# Side-chain changes in a nanobody against a thioredoxin family protein

The target is a thioredoxin family protein from Actinomycetota.

Target sequence: MNAQASPEPAAPAPTGARPPRLAGLEQPGLVFFFDPASGRCRRVEGFLAQVLQRRRNHRTFKLYRVDRDARPELAQRFGIEAVPALAVLEGKQVRARLEEPRGCQDIERFLAPWLH

Starting nanobody, numbered sequentially along the chain: EVQLVESGGGVVQPGGSLRLSCAASGFTISSSWMYWYRQAAGIERELIASINPDGKGIYVKSVKGRFTISRDNSENTMYLQMNSLRAEDTGLYYCAKTRNEDDLVLDLLNRFLYYWGQGTLVTVSS

Computed backbone of the complex, before any changes:
């Protein structure tokens, strides 16, 4: 396969409206870093789901899952050394991280600035 | 213009070794995250190794301990030393560079456009 780099789309139009971009997020992103062989990671994913169901936060974040073994460099770029872990993205950057939450209370406290 | 050219692929027996090269032009490799991907027939490309601007190699589980990524900044060239090769390592090996090094969202979304080389074929067979 002959793959060459593709150029990014041209700069957005000069209107007052913020154009959609391939890079930036319009809502906060929540990235869950996990090890697929880990029961602890599965439990924490369940706790996250419970926290987000409360007060109708199921659309508060754009959700992503990253297999730490498949993408170890991505974990490093996010500053994640231990899984399970959560990272909040705003725009293009990590805003906050939580490694090894122990239950719903830890997750809810961590996400509180963004939850309804 | 960014260009990446892989070389060093070939046919090797199981347990053997091979060194791949990725000659880069149009940018300085020491200022970028650089990557090796591989693609077996009928499968999507998979990341196998990366090197960060500090020179640290980062590896997926299946190659860790067998493969070593490195670079020569004076030659603007990245390398992949592959030891203890197995049949499952057979595939087309690509080097790659992201277009925007500080945009974690693009990398996360797998929508960001990489600069890719043309690939070099590695065949591990008896």
């Amino acid at each position: 396969m002959n793959a060459q780099a593709s150029p990014e789309p041209a700069a957005p139009a000069p209107t007052g409206a913020r154009p959609p971009r391939l890079a930036g997020l319009e809502q906060p992103g929540l990235v869950f870093f996990f090890d697929p062989a880990s029961g602890r990671c599965r439990r924490v994913e369940g706790f996250l789901a419970q926290v987000l169901q409360r007060r109708r936060n199921h659309r508060t974040f754009k959700l992503y899952r990253v297999d730490r073994d498949a993408r170890p460099e991505l974990a490093q770029r996010f500053g994640i050394e231990a899984v399970p872990a959560l990272a909040v993205l705003e725009g293009k950057q990590v805003r906050a991280r939580l490694e090894e939450p122990r239950g719903c209370q830890d997750i809810e406290r961590f996400l509180a600035p963004w939850l309804h | 213009e960014v260009q990446l050219v892989e070389s060093g692929g070939g046919v090797v027996q199981p347990g053997g070794s091979l060194r791949l090269s990725c000659a880069a032009s149009g940018f300085t490799i020491s200022s970028s995250w650089m990557y090796w991907y591989r693609q077996a027939a009928g499968i999507e490309r998979e990341l196998i190794a990366s090197i960060n601007p500090d020179g640290k190699g980062i590896y997926v589980k299946s190659v860790k301990g067998r493969f070593t990524i490195s670079r020569d900044n004076s030659e603007n060239t990245m390398y992949l030393q592959m030891n203890s090769l197995r049949a499952e390592d057979t595939g087309l090996y690509y080097c790659a560079k992201t277009r925007n090094e500080d945009d974690l969202v693009l990398d996360l979304l797998n929508r960001f456009l990489y600069y890719w080389g043309q690939g070099t074929l590695v065949t591990v067979s008896s």

All structures and effects described here come from computation, and none has been measured experimentally.

## Round 1: Y114G

Tyr114, in the binder's CDR3 loop, only grazes target Arg71. The predicted effect of Y114G is neutral, and the parent sequence is kept. The binder settles differently and Gly114 makes no lasting contact, suggesting that the ring contributes little.

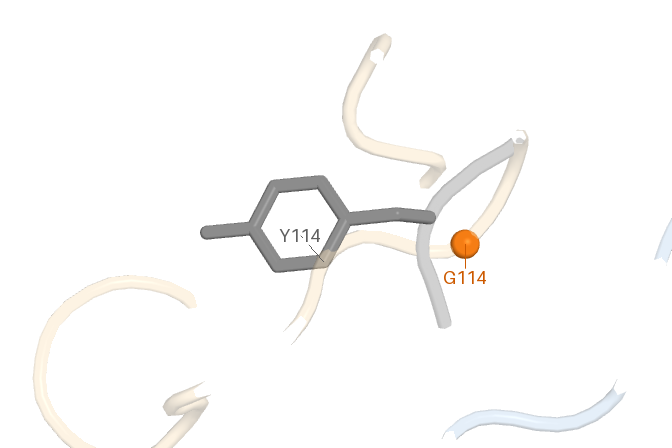
Y114G, with the old binder overlaid on the new pose, the old side chain gray and the new orange; target residues, blue in close-ups, are too distant to appear. Dashes in these pictures mark polar contacts in a single prediction; the text goes by what most predictions agree on, which may be fewer bonds.

## Round 2: D107M

Asp107 in CDR3 forms salt bridges with target Arg71 and Arg77. Predicted binding is stronger with D107M, which enters the parent sequence. In an adjusted pose, Met107 makes a backbone hydrogen bond to Arg71 and rests against target Leu74, while binder Leu108 reaches target Phe78. Despite the nearby arginines, this site seems to prefer a flexible nonpolar chain to a charge.

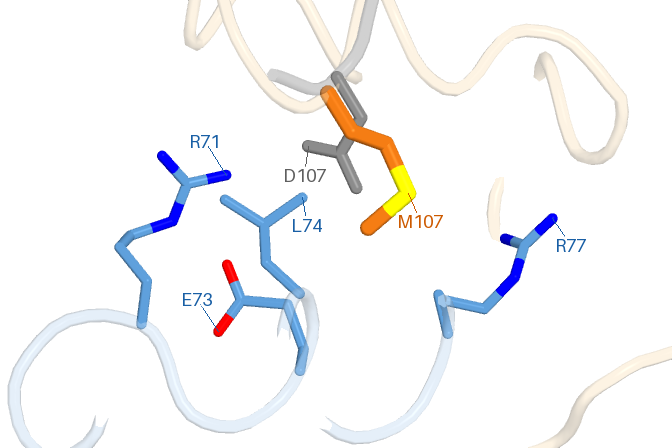
D107M beside target Arg71, Glu73, Leu74 and Arg77.

## Round 3: F112G

Phe112 in CDR3 has no consistent partner on the target. F112G is predicted to be advantageous and is carried forward. Gly112 also lacks a partner, and Met107 loses target Leu74 as the binder moves, so the contacts do not explain the gain. Glycine may allow a more favorable loop shape.

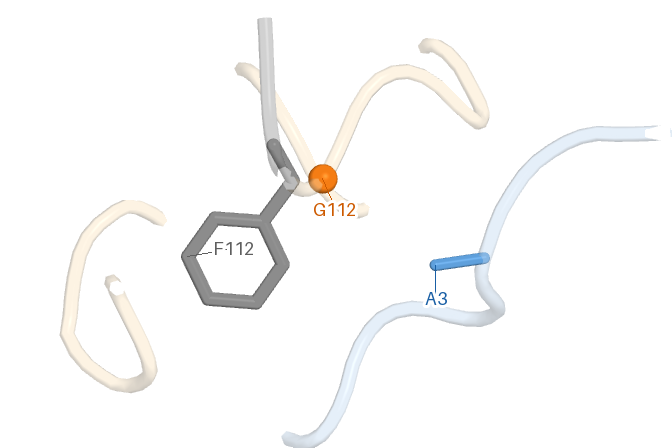
F112G near target Ala3, with the old binder overlaid on the new pose.

## Round 4: D102T

Asp102 in CDR3 lightly brushes target Lys92. D102T has a negative predicted effect and is dropped. Thr102 meets the lysine just as faintly, although the binder moves. Loss of a longer-range charge attraction is one possible cause.

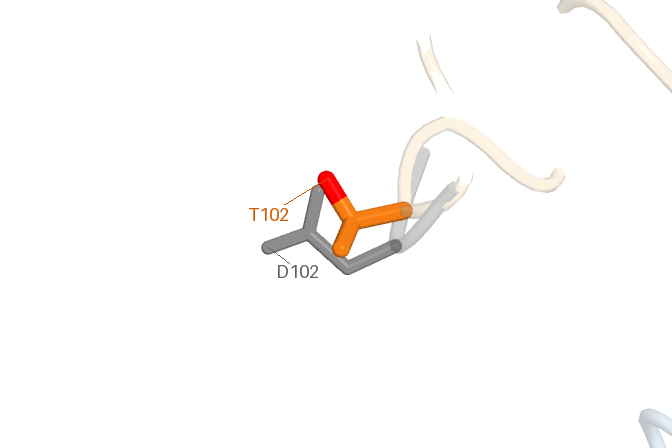
D102T, with no target residue near enough to draw.

## Round 5: I58V

Ile58 in CDR2 lies against Pro72, Glu73 and Gln76 of a target helix. The predicted effect of I58V is positive, and it joins the parent sequence. Val58 retains Pro72 and Gln76, while binder Ser50 gains a hydrogen bond to Gln76 and binder Asn52 meets the same residue. The shorter side chain may let CDR2 seat better along the helix.

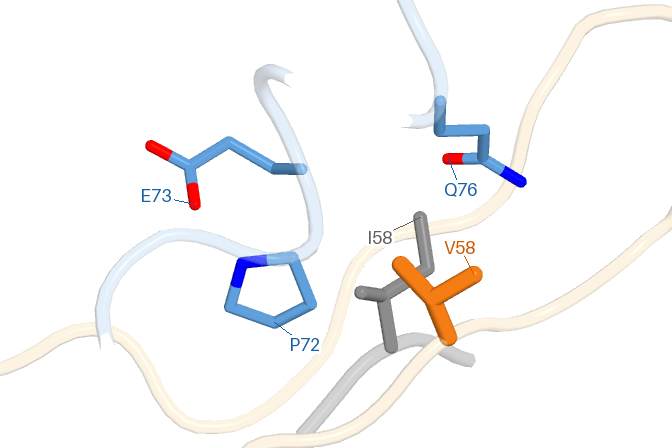
I58V beside target Pro72, Glu73 and Gln76.

## Round 6: L104H

Leu104 in CDR3 nestles among target Arg77, Phe78 and Leu89. With L104H, predicted binding is weaker, so leucine stays. His104 touches target Phe78, Leu89 and Val94 and hydrogen-bonds to the Lys92 backbone, but gives up Arg77. The new bonds probably fail to repay the cost of placing a polar ring in a largely hydrophobic patch.

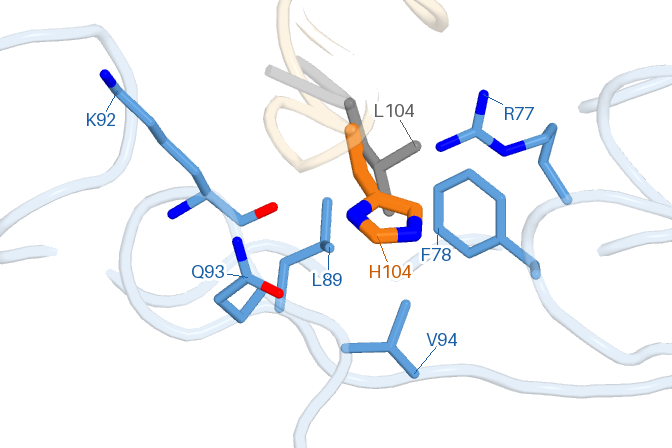
L104H among target Arg77, Phe78, Leu89, Lys92 and Val94.

## Round 7: E101S

Glu101 in CDR3 makes no persistent target contact in the current parent sequence. E101S is predicted to be tolerated but is not adopted. Ser101 forms a backbone hydrogen bond to target Arg77 while binder Tyr35 loses its bond to that arginine, and the two may cancel.

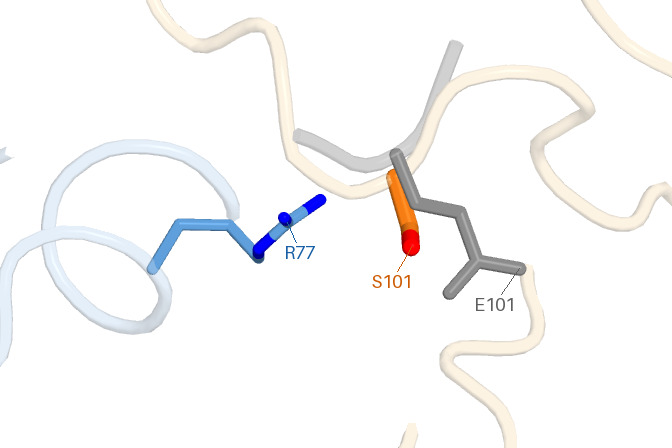
E101S beside target Arg77.

## Round 8: W33E/L104F

Trp33 in CDR1 leans on target Gln76 and Arg77, and binder Leu104 on target Arg77, Phe78 and Leu89. W33E/L104F is predicted to be damaging and is discarded. Glu33 hydrogen-bonds to Gln76 and forms a salt bridge with Arg77, and Phe104 additionally reaches target Lys92 and Val94. However, binder Tyr35, Ser50 and Lys56 lose hydrogen bonds to the helix. These losses may outweigh the gains, though neither change can be blamed alone.

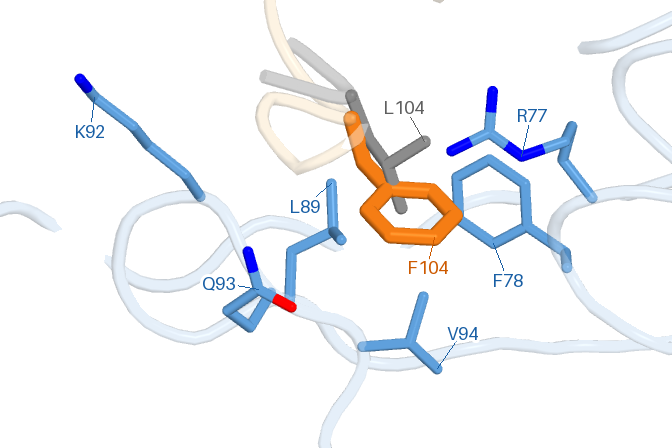
L104F among target Arg77, Phe78, Leu89, Lys92 and Val94.

## Round 9: I29F/T98L

Ile29 in CDR1 has no regular target contact, and Thr98 in CDR3 only skims target Arg77. Predicted binding is stronger with I29F/T98L, and both changes pass into the parent sequence. Neither new residue engages the target, but in the altered pose binder Leu104 bonds backbone to backbone with target Lys92, and Met107 meets target Glu73. Binder Tyr35 loses its bond to Arg77, and Asn52 leaves target Gln76. The benefit appears indirect and cannot be assigned to either change.

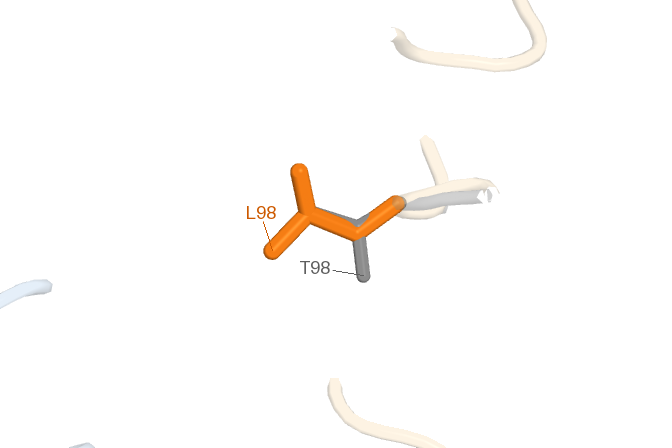
T98L, with the old binder overlaid on the new pose and no target residue in range.

## Round 10: Y35Q

Tyr35 in CDR1 sits against target Glu73. The predicted effect of Y35Q is negative, and tyrosine is retained. Gln35 has no stable contact, and the Leu104 and Met107 interactions gained in the previous round disappear. The aromatic ring may help position the binder on the helix.

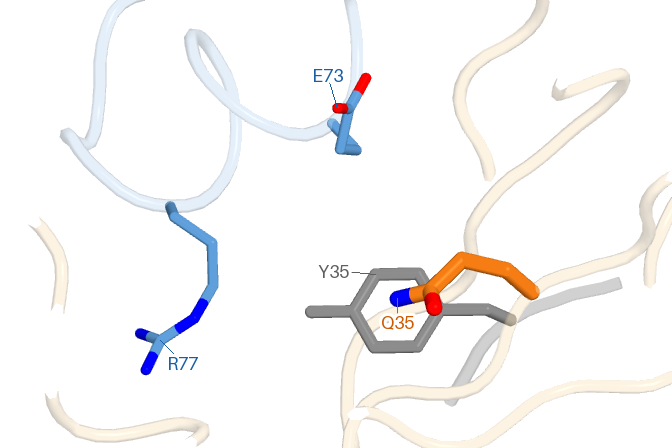
Y35Q near target Glu73 and Arg77.

## Round 11: M107L

Binder Met107 touches target Glu73, Leu74 and Arg77 and makes a backbone hydrogen bond to Arg71. M107L leaves predicted binding about the same, and methionine stays. Leu107 preserves all of these except the Glu73 contact, suggesting that a similarly sized aliphatic chain serves equally well.

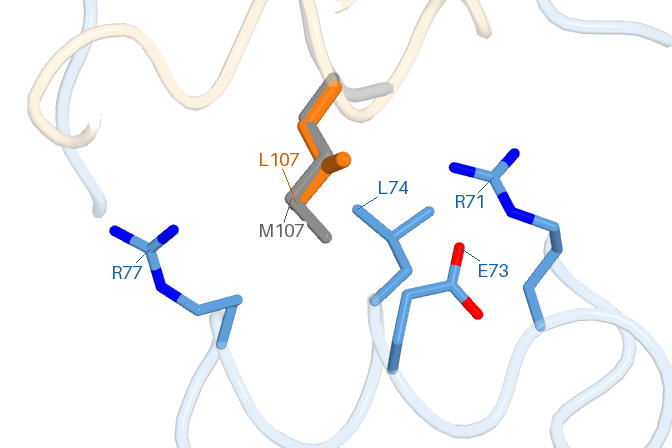
M107L beside target Arg71, Glu73, Leu74 and Arg77.

## Round 12: M107D/L108S

Binder Met107 contacts target Arg71, Glu73, Leu74 and Arg77, while its neighbor Leu108 covers target Val31, Tyr64 and Leu74. Predicted binding is far weaker with M107D/L108S, which is rejected. Asp107 merely grazes target Lys62 and Tyr64, and Ser108 disengages. As the binder rearranges, some contacts form elsewhere, but Leu104 parts from Arg77. Making both residues polar probably removes a hydrophobic anchor, although the serine's own share is not isolated.

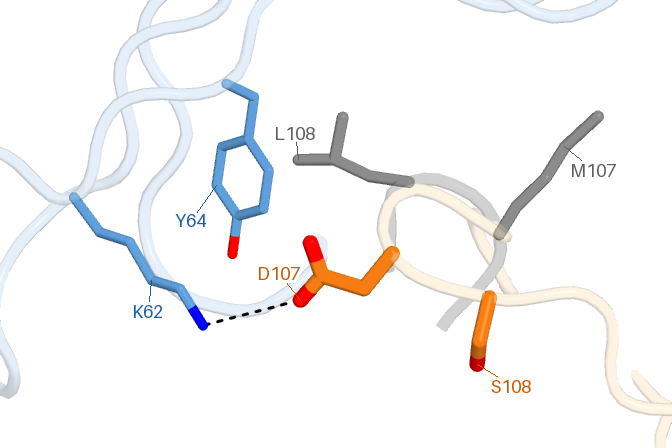
M107D/L108S near target Lys62 and Tyr64, with the old binder overlaid on the new pose.

## Round 13: L108V

Binder Leu108 spans target Val31 and Tyr64 on the strands and Leu74 on the helix. L108V is predicted to be damaging and is not kept. Val108 holds Tyr64 and Leu74 and adds target Phe78, but loses Val31. Valine seems too short to fill this hydrophobic site as leucine does.

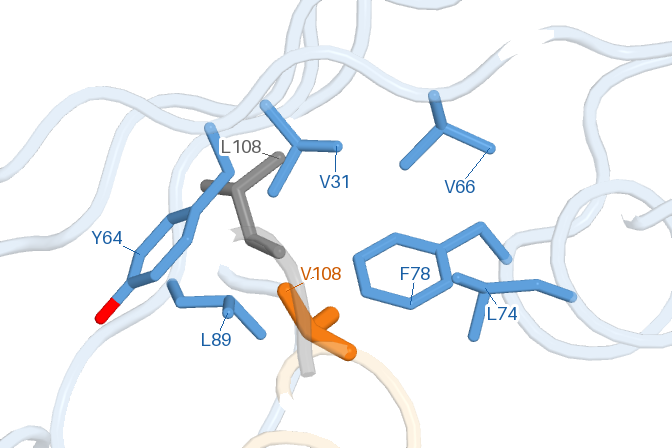
L108V among target Val31, Tyr64, Leu74 and Phe78.

## Round 14: M107Y

Binder Met107 lies along Glu73, Leu74 and Arg77 of the target helix. M107Y has a negative predicted effect, leaving the parent sequence in place. Tyr107 keeps Arg77 and the backbone bond to target Arg71, but loses Glu73 and Leu74. A bulky, rigid ring probably follows this surface less closely than methionine or leucine.

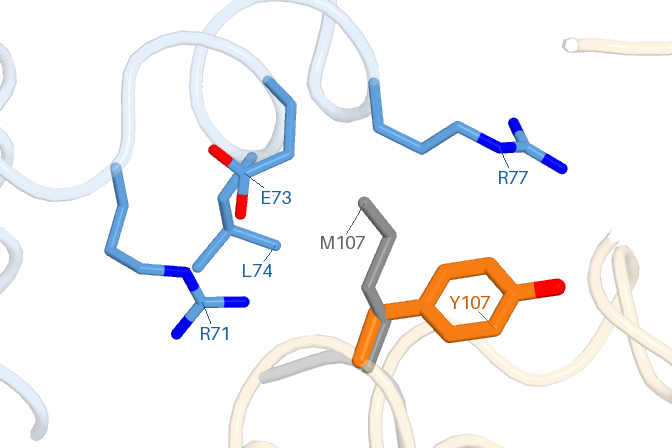
M107Y beside target Arg71, Glu73, Leu74 and Arg77.

## Round 15: R99L

Arg99 in CDR3 has no lasting hold on the target. R99L is predicted to be tolerated, without benefit, and is set aside. Leu99 brushes target Ala5, which binder Tyr115 now also contacts. Touching this N-terminal stretch appears to add little.

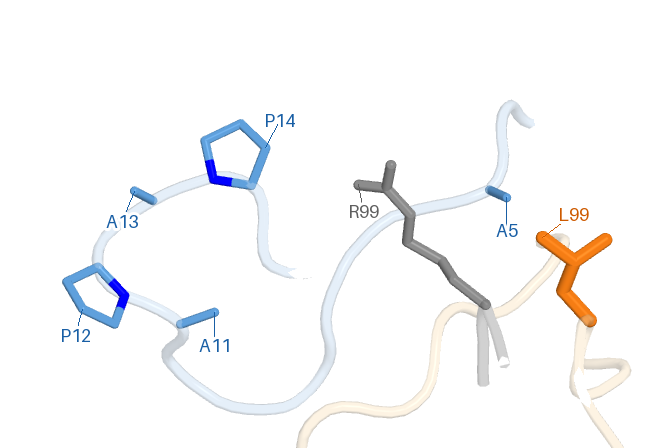
R99L near target Ala5 and Ala11 to Pro14.

## Round 16: N110Q

Asn110 in CDR3 is in marginal contact with target Arg71. Predicted binding is weaker with N110Q, so asparagine remains. Gln110 lies more fully against Arg71, so the contacts do not account for the result. Accommodating the longer chain may displace the binder unfavorably.

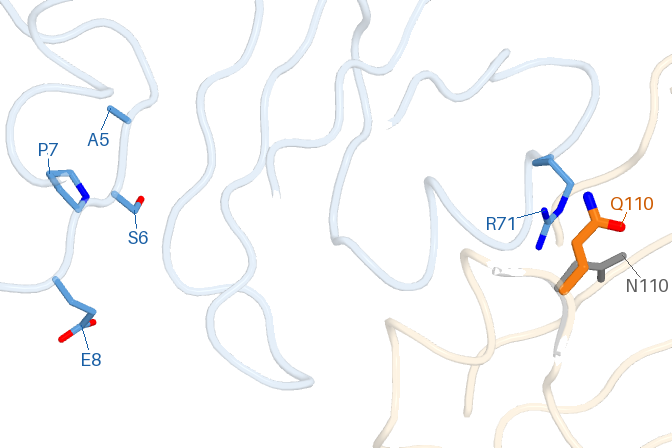
N110Q near target Arg71 and Ala5 to Glu8.

## Round 17: G112L

Binder Gly112 does not engage the target directly. The predicted effect of G112L is negative, and glycine is kept. The binder moves, and Leu112 finds no partner either. Since both leucine and phenylalanine fare worse than glycine, the loop may need flexibility or a lack of bulk here.

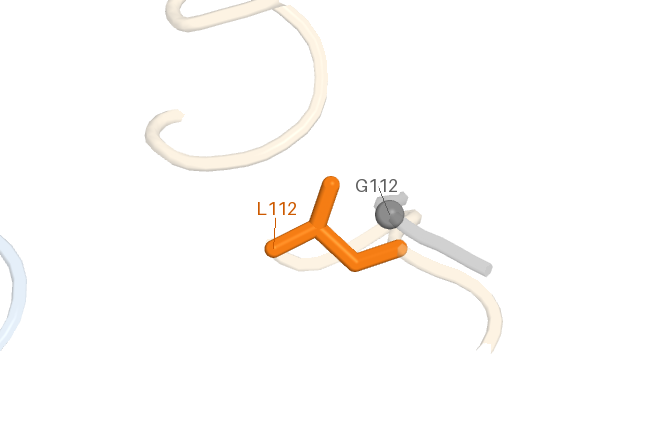
G112L, with no target residue near enough to draw.

## Round 18: V105D/Y114I

In CDR3, Val105 rests on target Leu25, while Tyr114 has no stable contact. V105D/Y114I is predicted to be severely damaging and is discarded. Asp105 leaves Leu25 and only skirts target Leu89, Gly91 and Lys92, while Ile114 stays unengaged. A charge at a hydrophobic contact is the likelier cause, given the earlier tolerance of Y114G, but neither change is tested alone.

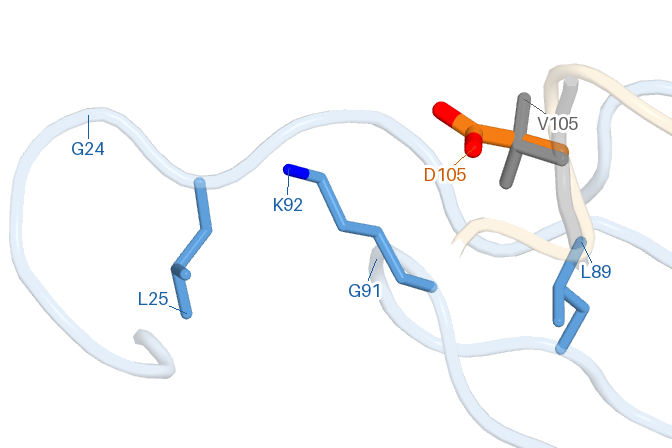
V105D near target Leu25, Leu89, Gly91 and Lys92.

## What the predictions favor

The best design is the parent sequence established in round 9. It carries I29F/I58V/T98L/D107M/F112G, its interface is modelled with confidence, and its predicted binding is far stronger than that of the starting nanobody.

Final sequence: EVQLVESGGGVVQPGGSLRLSCAASGFTFSSSWMYWYRQAAGIERELIASINPDGKGVYVKSVKGRFTISRDNSENTMYLQMNSLRAEDTGLYYCAKLRNEDDLVLMLLNRGLYYWGQGTLVTVSS

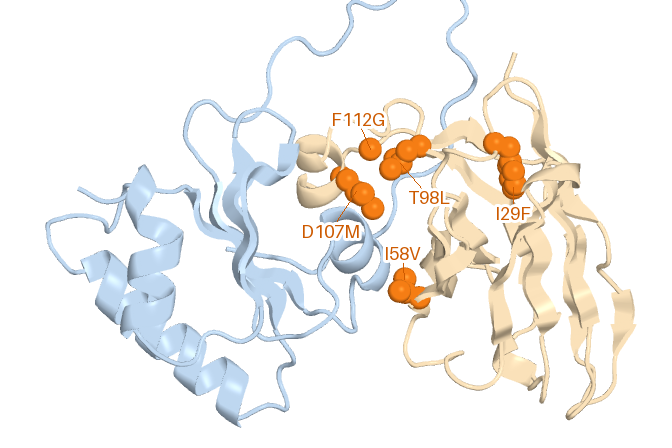
The final complex, with the target pale blue, the binder pale orange and side chains that differ from the start as orange spheres.

The predictions favor aliphatic CDR3 side chains on the hydrophobic surface around the target's helix and strands. Binder Leu104 meets target Arg77 and Phe78, Val105 meets Leu25, and Leu108 spans Val31, Tyr64 and Leu74, with binder Leu109 also on Tyr64. Methionine or leucine suits position 107. Along the target helix, the favored binder keeps aromatic Trp33 and Tyr35, a compact Val58, and Ser50 hydrogen-bonded to Gln76. Salt bridges join binder Lys56 to target Glu81 and binder Asp103 to target Lys92.

Binder positions with little direct contact also matter: the predictions prefer Gly112, Asp102, Asn110 and the Phe29/Leu98 pair, whereas 99, 101 and 114 tolerate the single changes tried. They disfavor polar or charged replacements among the hydrophobic CDR3 contacts, a shorter chain at 108, tyrosine at 107, glutamine at 35 and bulk at 112.